# Fitting a helical minibinder to a STAS/SEC14 domain

A phenylalanine on a loop, together with neighbouring methionines on a helix, formed a conspicuous nonpolar patch on the target, a STAS/SEC14 domain-containing protein from Pontibacter. The structures and binding effects described here all came from a model, and experiments might tell a different story.

Target sequence: MVLFKSRNFTVDLPDGRQWVCVSCNALPDFKEFKEGLMNALDYVRTGRLNFWLFDLRAIDELKEEEETWLQVQFFPQLMMLGRENYIALVVSEACYERMLQEVGAYGLKSYNSFIIIDTFCHVPEAEAWLRFHQSNPVE

Starting binder, 66 residues: SEEFRKLTLKLKKEFKEKSKKVQTLEEFKELALEIKLKAGGNKYIFWGALDRKDFREVIDRVRRNQ

The predicted pose of the binder on its target:
């Protein structure tokens, strides 16, 4: 199911997978980024879908305004759903190695009560992580 | 690095203090923006500053008030 699609930015629910997939082929326009993620939020608001894969390998990093909106506007709204959300971030191998050097392995993870993030450089490992948490819920 | 850890611990203490005053989603968004800016745009420092226990407490309070 496609929730949003543009030239550079796709938000969808792949068949046979129980996570929202957010993909960037190139840096998305801020309006597109917000629209696609708000479409996803509206979709998951009534359901029990709380798993996300962000495939950022083509861009590695968002623009500052998109990153700020994500952290300051989107994630707080996601947390208001009152359930734990698991987010697998996938970046390029070069970006992953740089992040390890800057913040260390534990710095690539977040374990707050509502947003649980881990970072990967290969999609199969990110998907395995999501499947593990679907089979072994913390709640 | 030690620099990242020191800043993260400083912001964690600031979040703990300021989050006690937060009653609404908009107030939380304002605090989150303040912490984000003080983290210098570094998302890993930002995430580390949001202590699990303090974060749970403030979000639960905001949810009750909404």
């Amino acid at each position: 199911m496609v929730l949003f699609k543009s030239r550079n930015f796709t938000v969808d629910l792949p068949d046979g997978r129980q996570w929202v997939c957010v993909s960037c082929n190139a840096l998305p326009d801020f309006k597109e980024f917000k629209e696609g993620l708000m479409n996803a939020l509206d979709y998951v608001r009534t359901g029990r879908l709380n798993f996300w894969l962000f495939d950022l390998r083509a861009i590695d990093e968002l623009k500052e305004e998109e990153e700020t909106w994500l952290q300051v506007q989107f994630f707080p709204q996601l947390m208001m759903l009152g359930r734990e959300n698991y987010i697998a971030l996938v970046v390029s191998e070069a970006c992953y190695e740089r992040m390890l050097q800057e913040v260390g392995a534990y710095g690539l993870k977040s374990y707050n009560s509502f947003i649980i993030i881990d970072t990967f450089c290969h999609v199969p490992e990110a998907e395995a992580w999501l499947r593990f948490h679907q089979s072994n819920p913390v709640e | 690095s030690e620099e990242f850890r020191k800043l993260t611990l400083k912001l964690k203490k600031e979040f703990k203090e300021k989050s006690k005053k937060v009653q609404t989603l908009e107030e939380f968004k304002e605090l989150a923006l303040e912490i984000k800016l003080k983290a210098g745009g570094n998302k890993y420092i930002f995430w580390g500053a949001l202590d699990r226990k303090d974060f749970r407490e403030v979000i639960d309070r905001v949810r009750r008030n909404q």

The binder's second helix lay along the target's helical stretch from Thr68 to Met80. Its third helix brought aromatic side chains to target Gln71, Val103 and Ile117, and its fourth covered target Met79, Met80 and the loop bearing Phe114. Each step was made from, and compared with, the best design so far, called the baseline.

## 1. Lys29 to Asp, Asp60 to Gln

Changing binder Lys29 to Asp and Asp60 to Gln put the design far behind in the prediction. Lys29, in helix 2, had hydrogen-bonded to target Gln73, whereas Asp60 had only grazed target Phe114. Aspartate may have been too short to reach Gln73, but the variant could not be placed reliably.

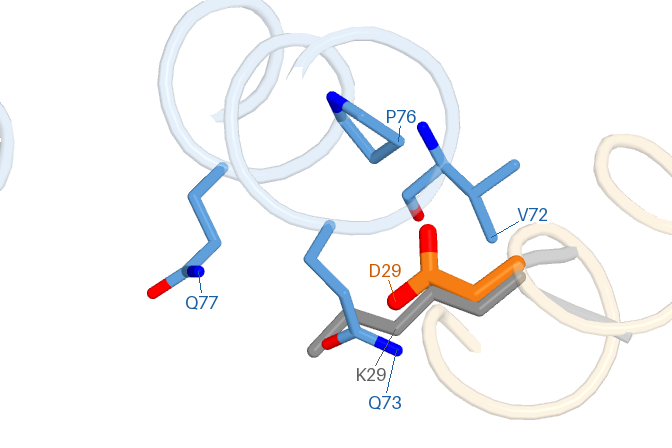
Binder Lys29 (gray) to Asp (orange), overlaid on the earlier pose, with target Val72, Gln73, Pro76 and Gln77 in blue. Here and below, any dashes link polar atoms that lie close in one sampled model; a bond that most other predictions lack is treated as absent in the text.

## 2. Lys29 to Val, Arg52 to Met

With Lys29 to Val and Arg52 to Met, the binder was less likely to bind, by the model. Arg52, in helix 4, had hydrogen-bonded to the backbone of target Tyr111. Neither new side chain could donate a hydrogen bond, a plausible cost, although the resulting pose was uncertain.

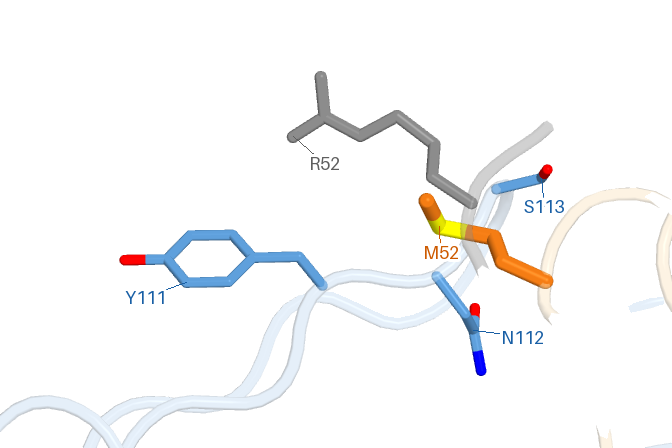
Binder Arg52 to Met, with target Tyr111, Asn112 and Ser113.

## 3. Lys43 to Glu, Arg56 to Glu

The binder's charge reversals Lys43 to Glu and Arg56 to Glu were inferior by the score. Lys43 had sat near target Glu67, and Arg56 had rested against target Ser113 and Phe114. Repulsion from Glu67 may have contributed, but no dependable structure supported that inference.

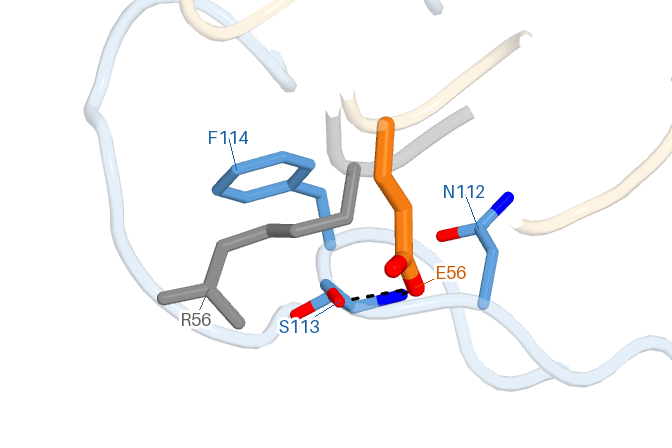
Binder Arg56 to Glu, with target Asn112, Ser113 and Phe114.

## 4. Phe28 to Arg, Arg52 to Met

Combining Phe28 to Arg with Arg52 to Met left the binder behind in the prediction. Phe28 had lain against target Pro76, a common pairing of nonpolar rings that arginine would probably imitate poorly. Arg52's polar tip was also removed, and the unresolved pose left the cause open.

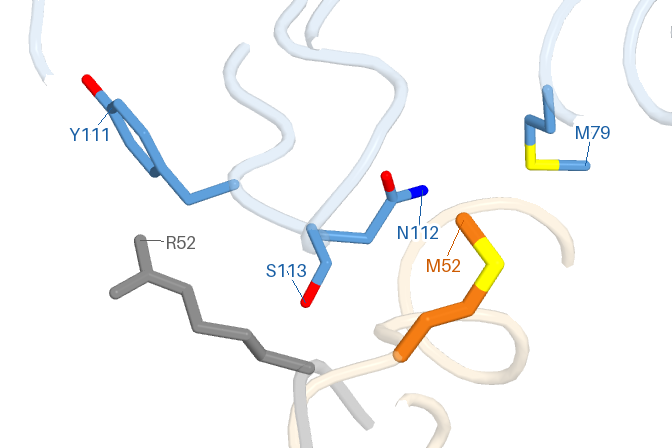
Binder Arg52 to Met, overlaid on the earlier pose, with target Met79 and Tyr111 through Ser113.

## 5. Tyr44 to Leu

Binder Tyr44 to Leu came out about level in the prediction and was not kept. This helix 3 tyrosine had touched target Met99, Val103, Gly107 and Leu108, while leucine reached only Val103. The ring's wider coverage apparently added little.

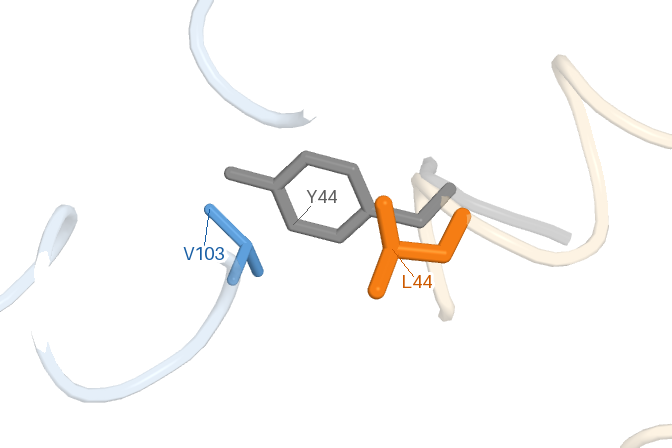
Binder Tyr44 to Leu beside target Val103, with the old binder overlaid on the new pose.

## 6. Phe4 to Tyr, Arg56 to Met

The model rated a binder carrying Phe4 to Tyr and Arg56 to Met less likely to bind. Phe4, in helix 1, had touched target Val103. A hydroxyl beside that nonpolar residue, or the loss of a polar group near target Ser113, could have been responsible, but the new geometry was unreliable.

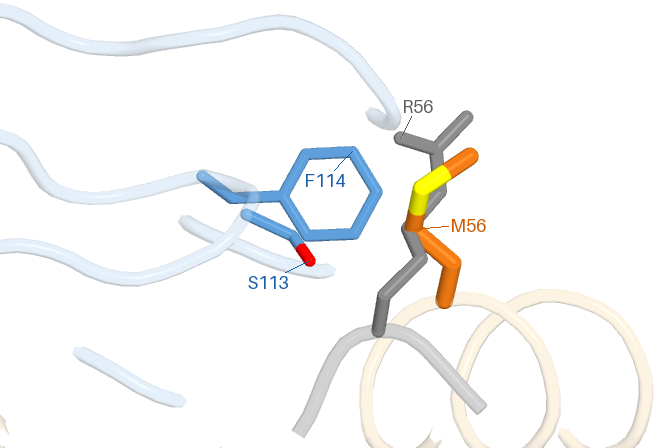
Binder Arg56 to Met, with target Ser113 and Phe114.

## 7. Lys36 to Tyr, Ile59 to Val

Lys36 to Tyr with Ile59 to Val came out far ahead in the prediction, and both changes entered the baseline. In binder helix 2, tyrosine gave up lysine's hydrogen bond to target Gln71 but still lay against Thr68 and Gln71 and now also reached Val72. Binder Val59 preserved isoleucine's contacts with target Met79 and Phe114.

Elsewhere, binder Ala32 met target Val72, binder Lys43 formed a salt bridge with target Glu67, and binder Trp47 left target Phe75 and hydrogen-bonded to Gln71. The broad tyrosine ring may have seated the helices better than a flexible lysine, although neither change was tested alone.

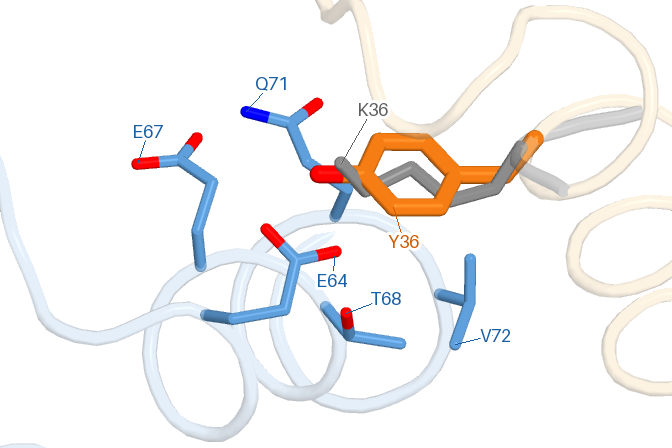
Binder Lys36 to Tyr, with target Glu67, Thr68, Gln71 and Val72.

## 8. Tyr44 to Phe, Arg63 to Gly

By the score, Tyr44 to Phe with Arg63 to Gly was inferior to the new baseline. Binder Phe44 retained most of tyrosine's contacts. Gly63, however, lost arginine's hydrogen bond to the backbone of target Met80 and its contact with Met80 and Gly82. Glycine also tends to destabilize helices, making it the likelier cause.

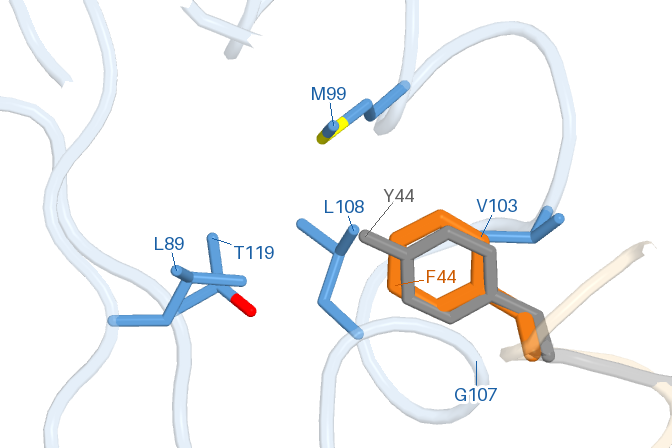
Binder Tyr44 to Phe, with target Met99, Val103, Gly107 and Leu108.

## 9. Leu33 to Val, Val59 to Tyr

The binder fell behind in the prediction after Leu33 to Val and Val59 to Tyr. Val33 still touched target Val72, but Tyr59 traded target Met79 for Met80 and Gly82, while binder Arg63 lost its hold on Met80. The bulky ring may have crowded that arginine, a helical turn away.

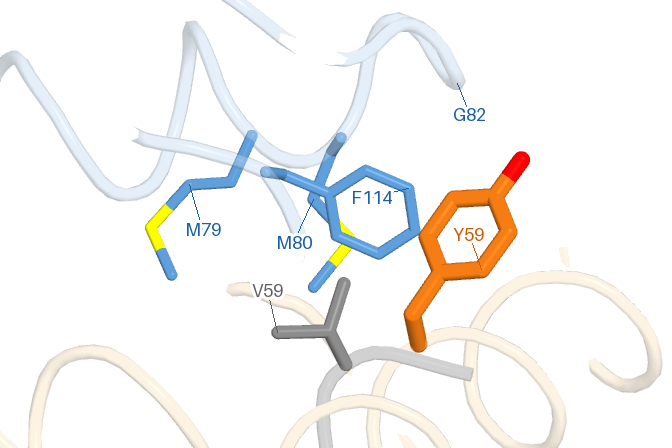
Binder Val59 to Tyr, with target Met79, Met80, Gly82 and Phe114.

## 10. Arg52 to Asp

On its own, binder Arg52 to Asp was superior by the score and was carried forward. In the baseline, arginine had merely leaned on target Asn112. Aspartate hydrogen-bonded to both the backbone and side chain of target Ser113, and binder Phe28 gained contact with target Met80. A carboxylate probably suited this loop because it can accept hydrogen bonds from a backbone amide and a serine hydroxyl.

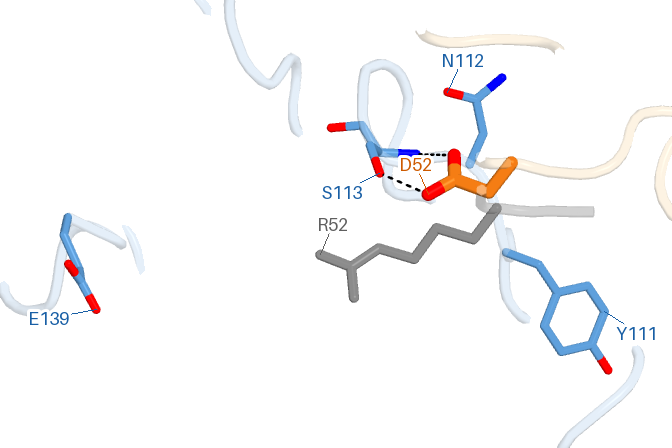
Binder Arg52 to Asp, with target Tyr111, Asn112, Ser113 and Glu139.

## 11. Lys29 to Leu, Arg63 to Thr

Lys29 to Leu and Arg63 to Thr together made binding less likely, by the model. Binder Leu29 touched target Gln73, Pro76 and Gln77 but lacked lysine's hydrogen bond, and Thr63 made no lasting contact with the target. Leucine's nonpolar surface apparently did not repay the polar interactions lost at both positions.

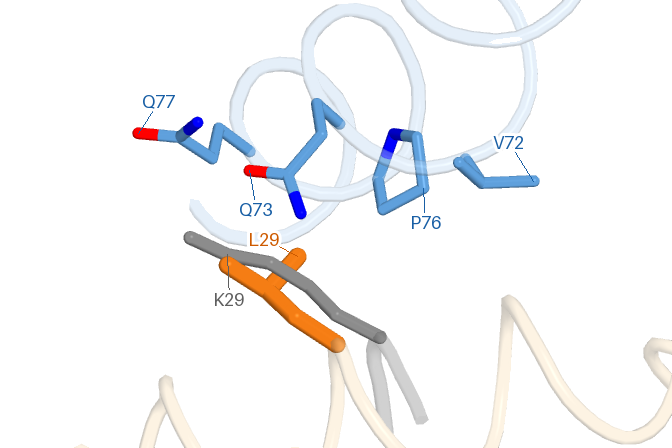
Binder Lys29 to Leu, with target Val72, Gln73, Pro76 and Gln77.

## 12. Asp52 to Met, Val59 to Asn

The pair Asp52 to Met and Val59 to Asn was far inferior by the score. Binder Met52 lay against target Tyr111 and Asn112, and neither it nor binder Arg56 now hydrogen-bonded to target Ser113. Binder Asn59 lost target Met79 and placed an amide beside Met80 and Phe114. Each side chain seemed to have the opposite polarity to its surroundings.

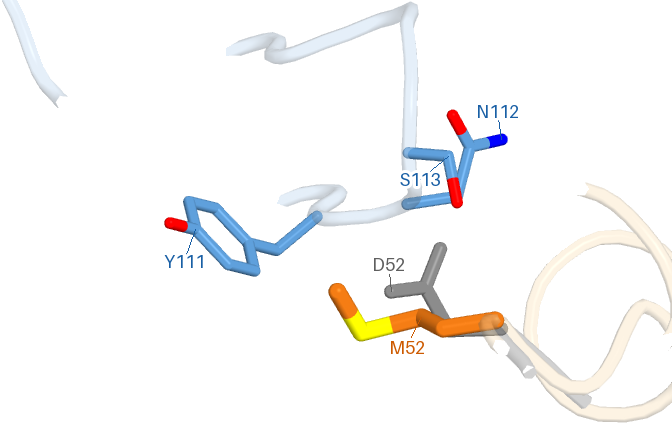
Binder Asp52 to Met, with target Tyr111, Asn112 and Ser113.

## 13. Phe46 to His, Arg63 to Val

After Phe46 to His and Arg63 to Val, the binder came out far behind in the prediction. His46 only skimmed target Gln71, where phenylalanine had rested. Val63 scarcely reached target Met80 and could not replace arginine's hydrogen bond. Either loss could have mattered.

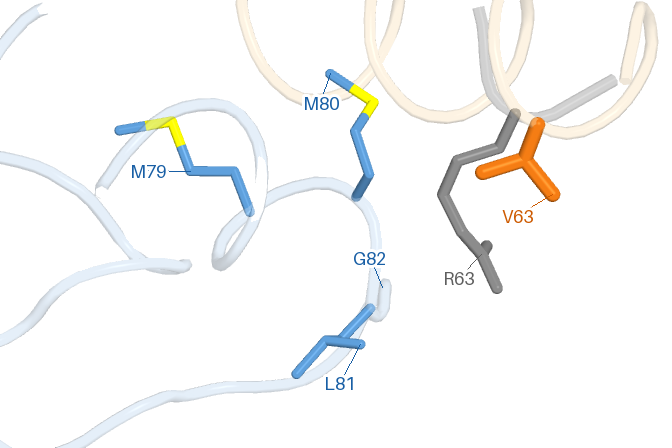
Binder Arg63 to Val, with target Met79, Met80, Leu81 and Gly82.

## 14. Ala32 to Leu, Phe46 to Tyr

Ala32 to Leu with Phe46 to Tyr was about as likely to bind, by the model, so the baseline stood. Binder Leu32 extended beyond target Val72 to Pro76, and binder Tyr46 hydrogen-bonded to the backbone of target Gln71. Meanwhile, binder Trp47 shifted its packing from target Gln71 and Ile117 to Phe75 and Ile115, possibly offsetting those additions.

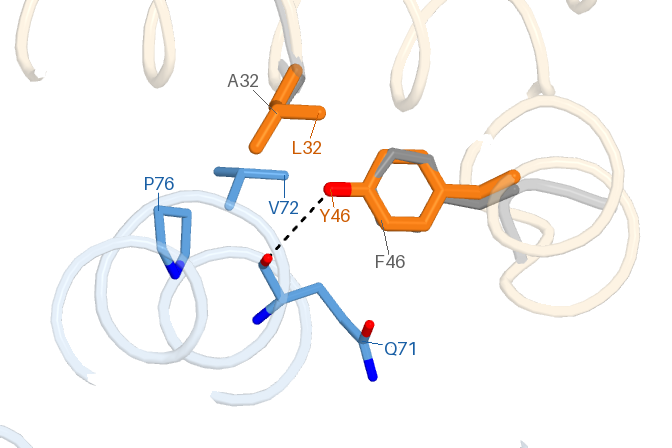
Binder Phe46 to Tyr and Ala32 to Leu, with target Gln71, Val72 and Pro76.

## 15. Trp47 to Gln, Val62 to Trp

The model judged binding far less likely with Trp47 to Gln and Val62 to Trp. Binder Gln47 kept the hydrogen bond to target Gln71 but lost the ring's packing against Gln71 and Ile117. Binder Trp62 still touched target Met80, while binder Val59 lost both Met79 and Met80. Crowding at those methionines, the missing ring, or both could explain the result.

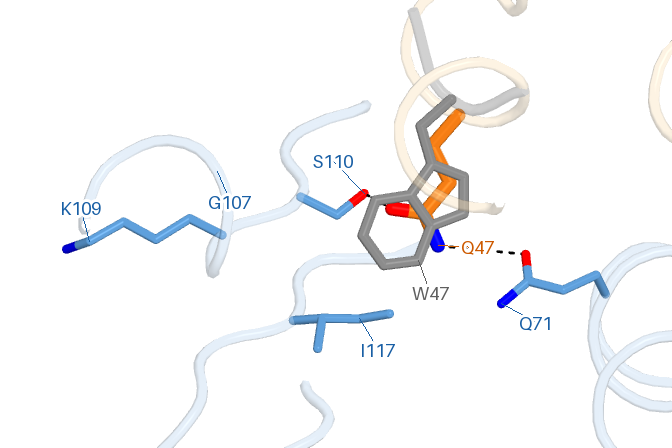
Binder Trp47 to Gln, with target Gln71, Ser110 and Ile117.

## 16. Lys29 to Gln, Phe55 to Leu

Changing Lys29 to Gln and Phe55 to Leu moved the binder ahead in the prediction, giving a new baseline. Gln29 kept a hydrogen bond to target Gln73, also bonded to its backbone, and touched Pro76 in place of Gln77. Binder Leu55 matched phenylalanine's contacts with target Met79, Asn112 and Phe114. Glutamine's ability to both donate and accept hydrogen bonds may have helped, but the gain belonged to the pair.

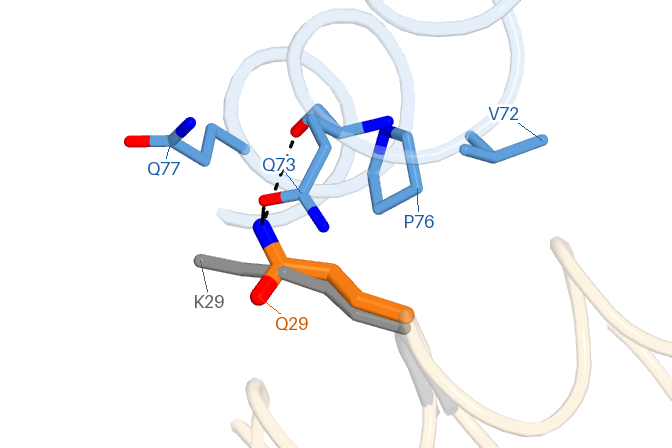
Binder Lys29 to Gln, with target Val72, Gln73, Pro76 and Gln77.

## 17. Leu33 to Lys, Asp52 to Glu

Leu33 to Lys with Asp52 to Glu was roughly equal by the score and was not adopted. Binder Lys33 maintained contact with target Val72, presumably through its hydrocarbon stem. Binder Glu52 reproduced aspartate's bonds to target Ser113, suggesting that the carboxylate mattered more than its reach. The salt bridge from binder Lys43 to target Glu67 disappeared without an evident net cost.

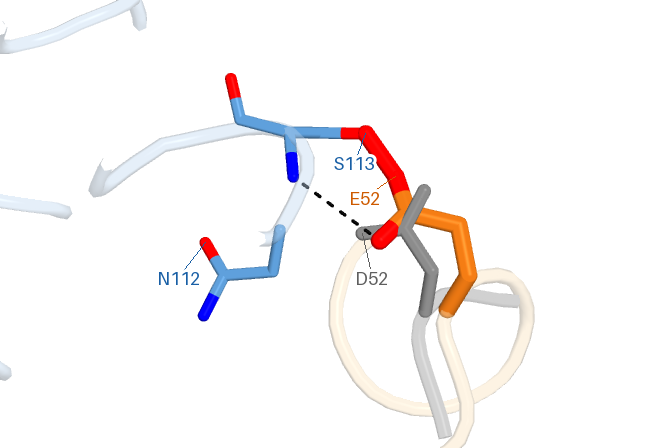
Binder Asp52 to Glu, with target Asn112 and Ser113.

## 18. Trp47 to Arg, Arg56 to Lys

The prediction hardly moved with Trp47 to Arg and Arg56 to Lys, and the baseline remained. Binder Arg47 only brushed tryptophan's target partners, Gln71, Ser110 and Ile117. Binder Lys56 stayed against target Ser113 and Phe114 without arginine's hydrogen bond. The contacts did not explain why these losses were tolerated.

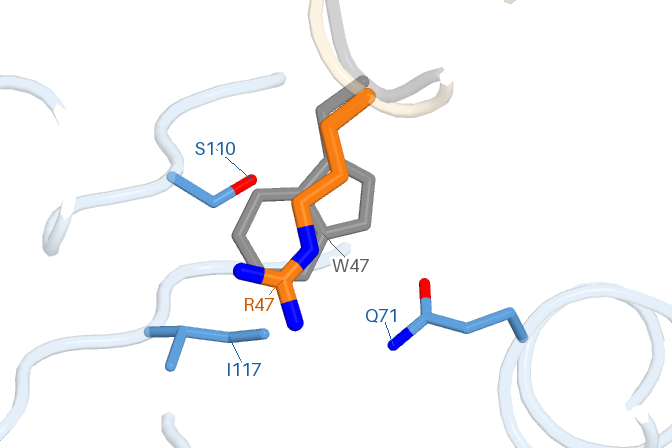
Binder Trp47 to Arg, with target Gln71, Ser110 and Ile117.

## The resulting design

The best design came from step 16 and finished far ahead of the start in the prediction, with a confidently modelled interface. It carried Lys29 to Gln, Lys36 to Tyr, Arg52 to Asp, Phe55 to Leu and Ile59 to Val.

Final sequence: SEEFRKLTLKLKKEFKEKSKKVQTLEEFQELALEIYLKAGGNKYIFWGALDDKDLREVVDRVRRNQ

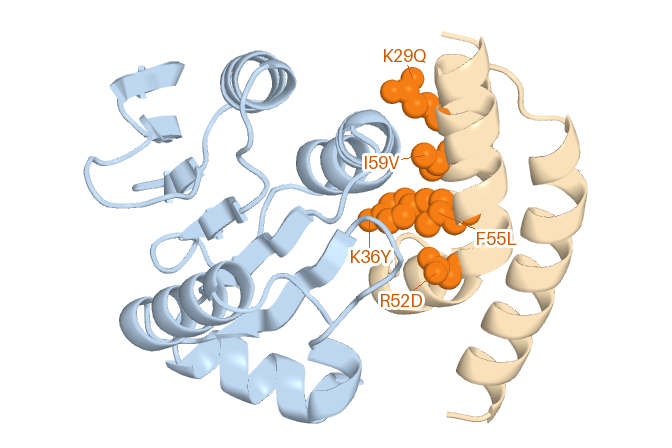
The final complex, with the target pale blue, the binder pale orange and side chains that differ from the start as orange spheres.

## What this target wanted from a binder

The predictions favored a carboxylate at binder position 52, facing target Ser113, the only gain traced to a single change. As parts of pairs, they favored binder Tyr36 across target Thr68, Gln71 and Val72, and binder Gln29 beside target Gln73. The target's nonpolar patch of Pro76, Met79, Met80 and Phe114 was best covered by binder Leu25, Phe28 and modest aliphatic side chains at 55, 59 and 62, with binder Arg63 reaching the backbone of target Met80.

Binder positions 32, 33, 44, 46, 47 and 56 accepted certain substitutions without predicted benefit. The choices to avoid were less certain, since all came in pairs. In the binder, the predictions disfavored acidic or nonpolar residues at 29 and 56, arginine at 28, methionine at 52, bulky rings at 59 or 62, an amide at 47 or 59, and short side chains at 63.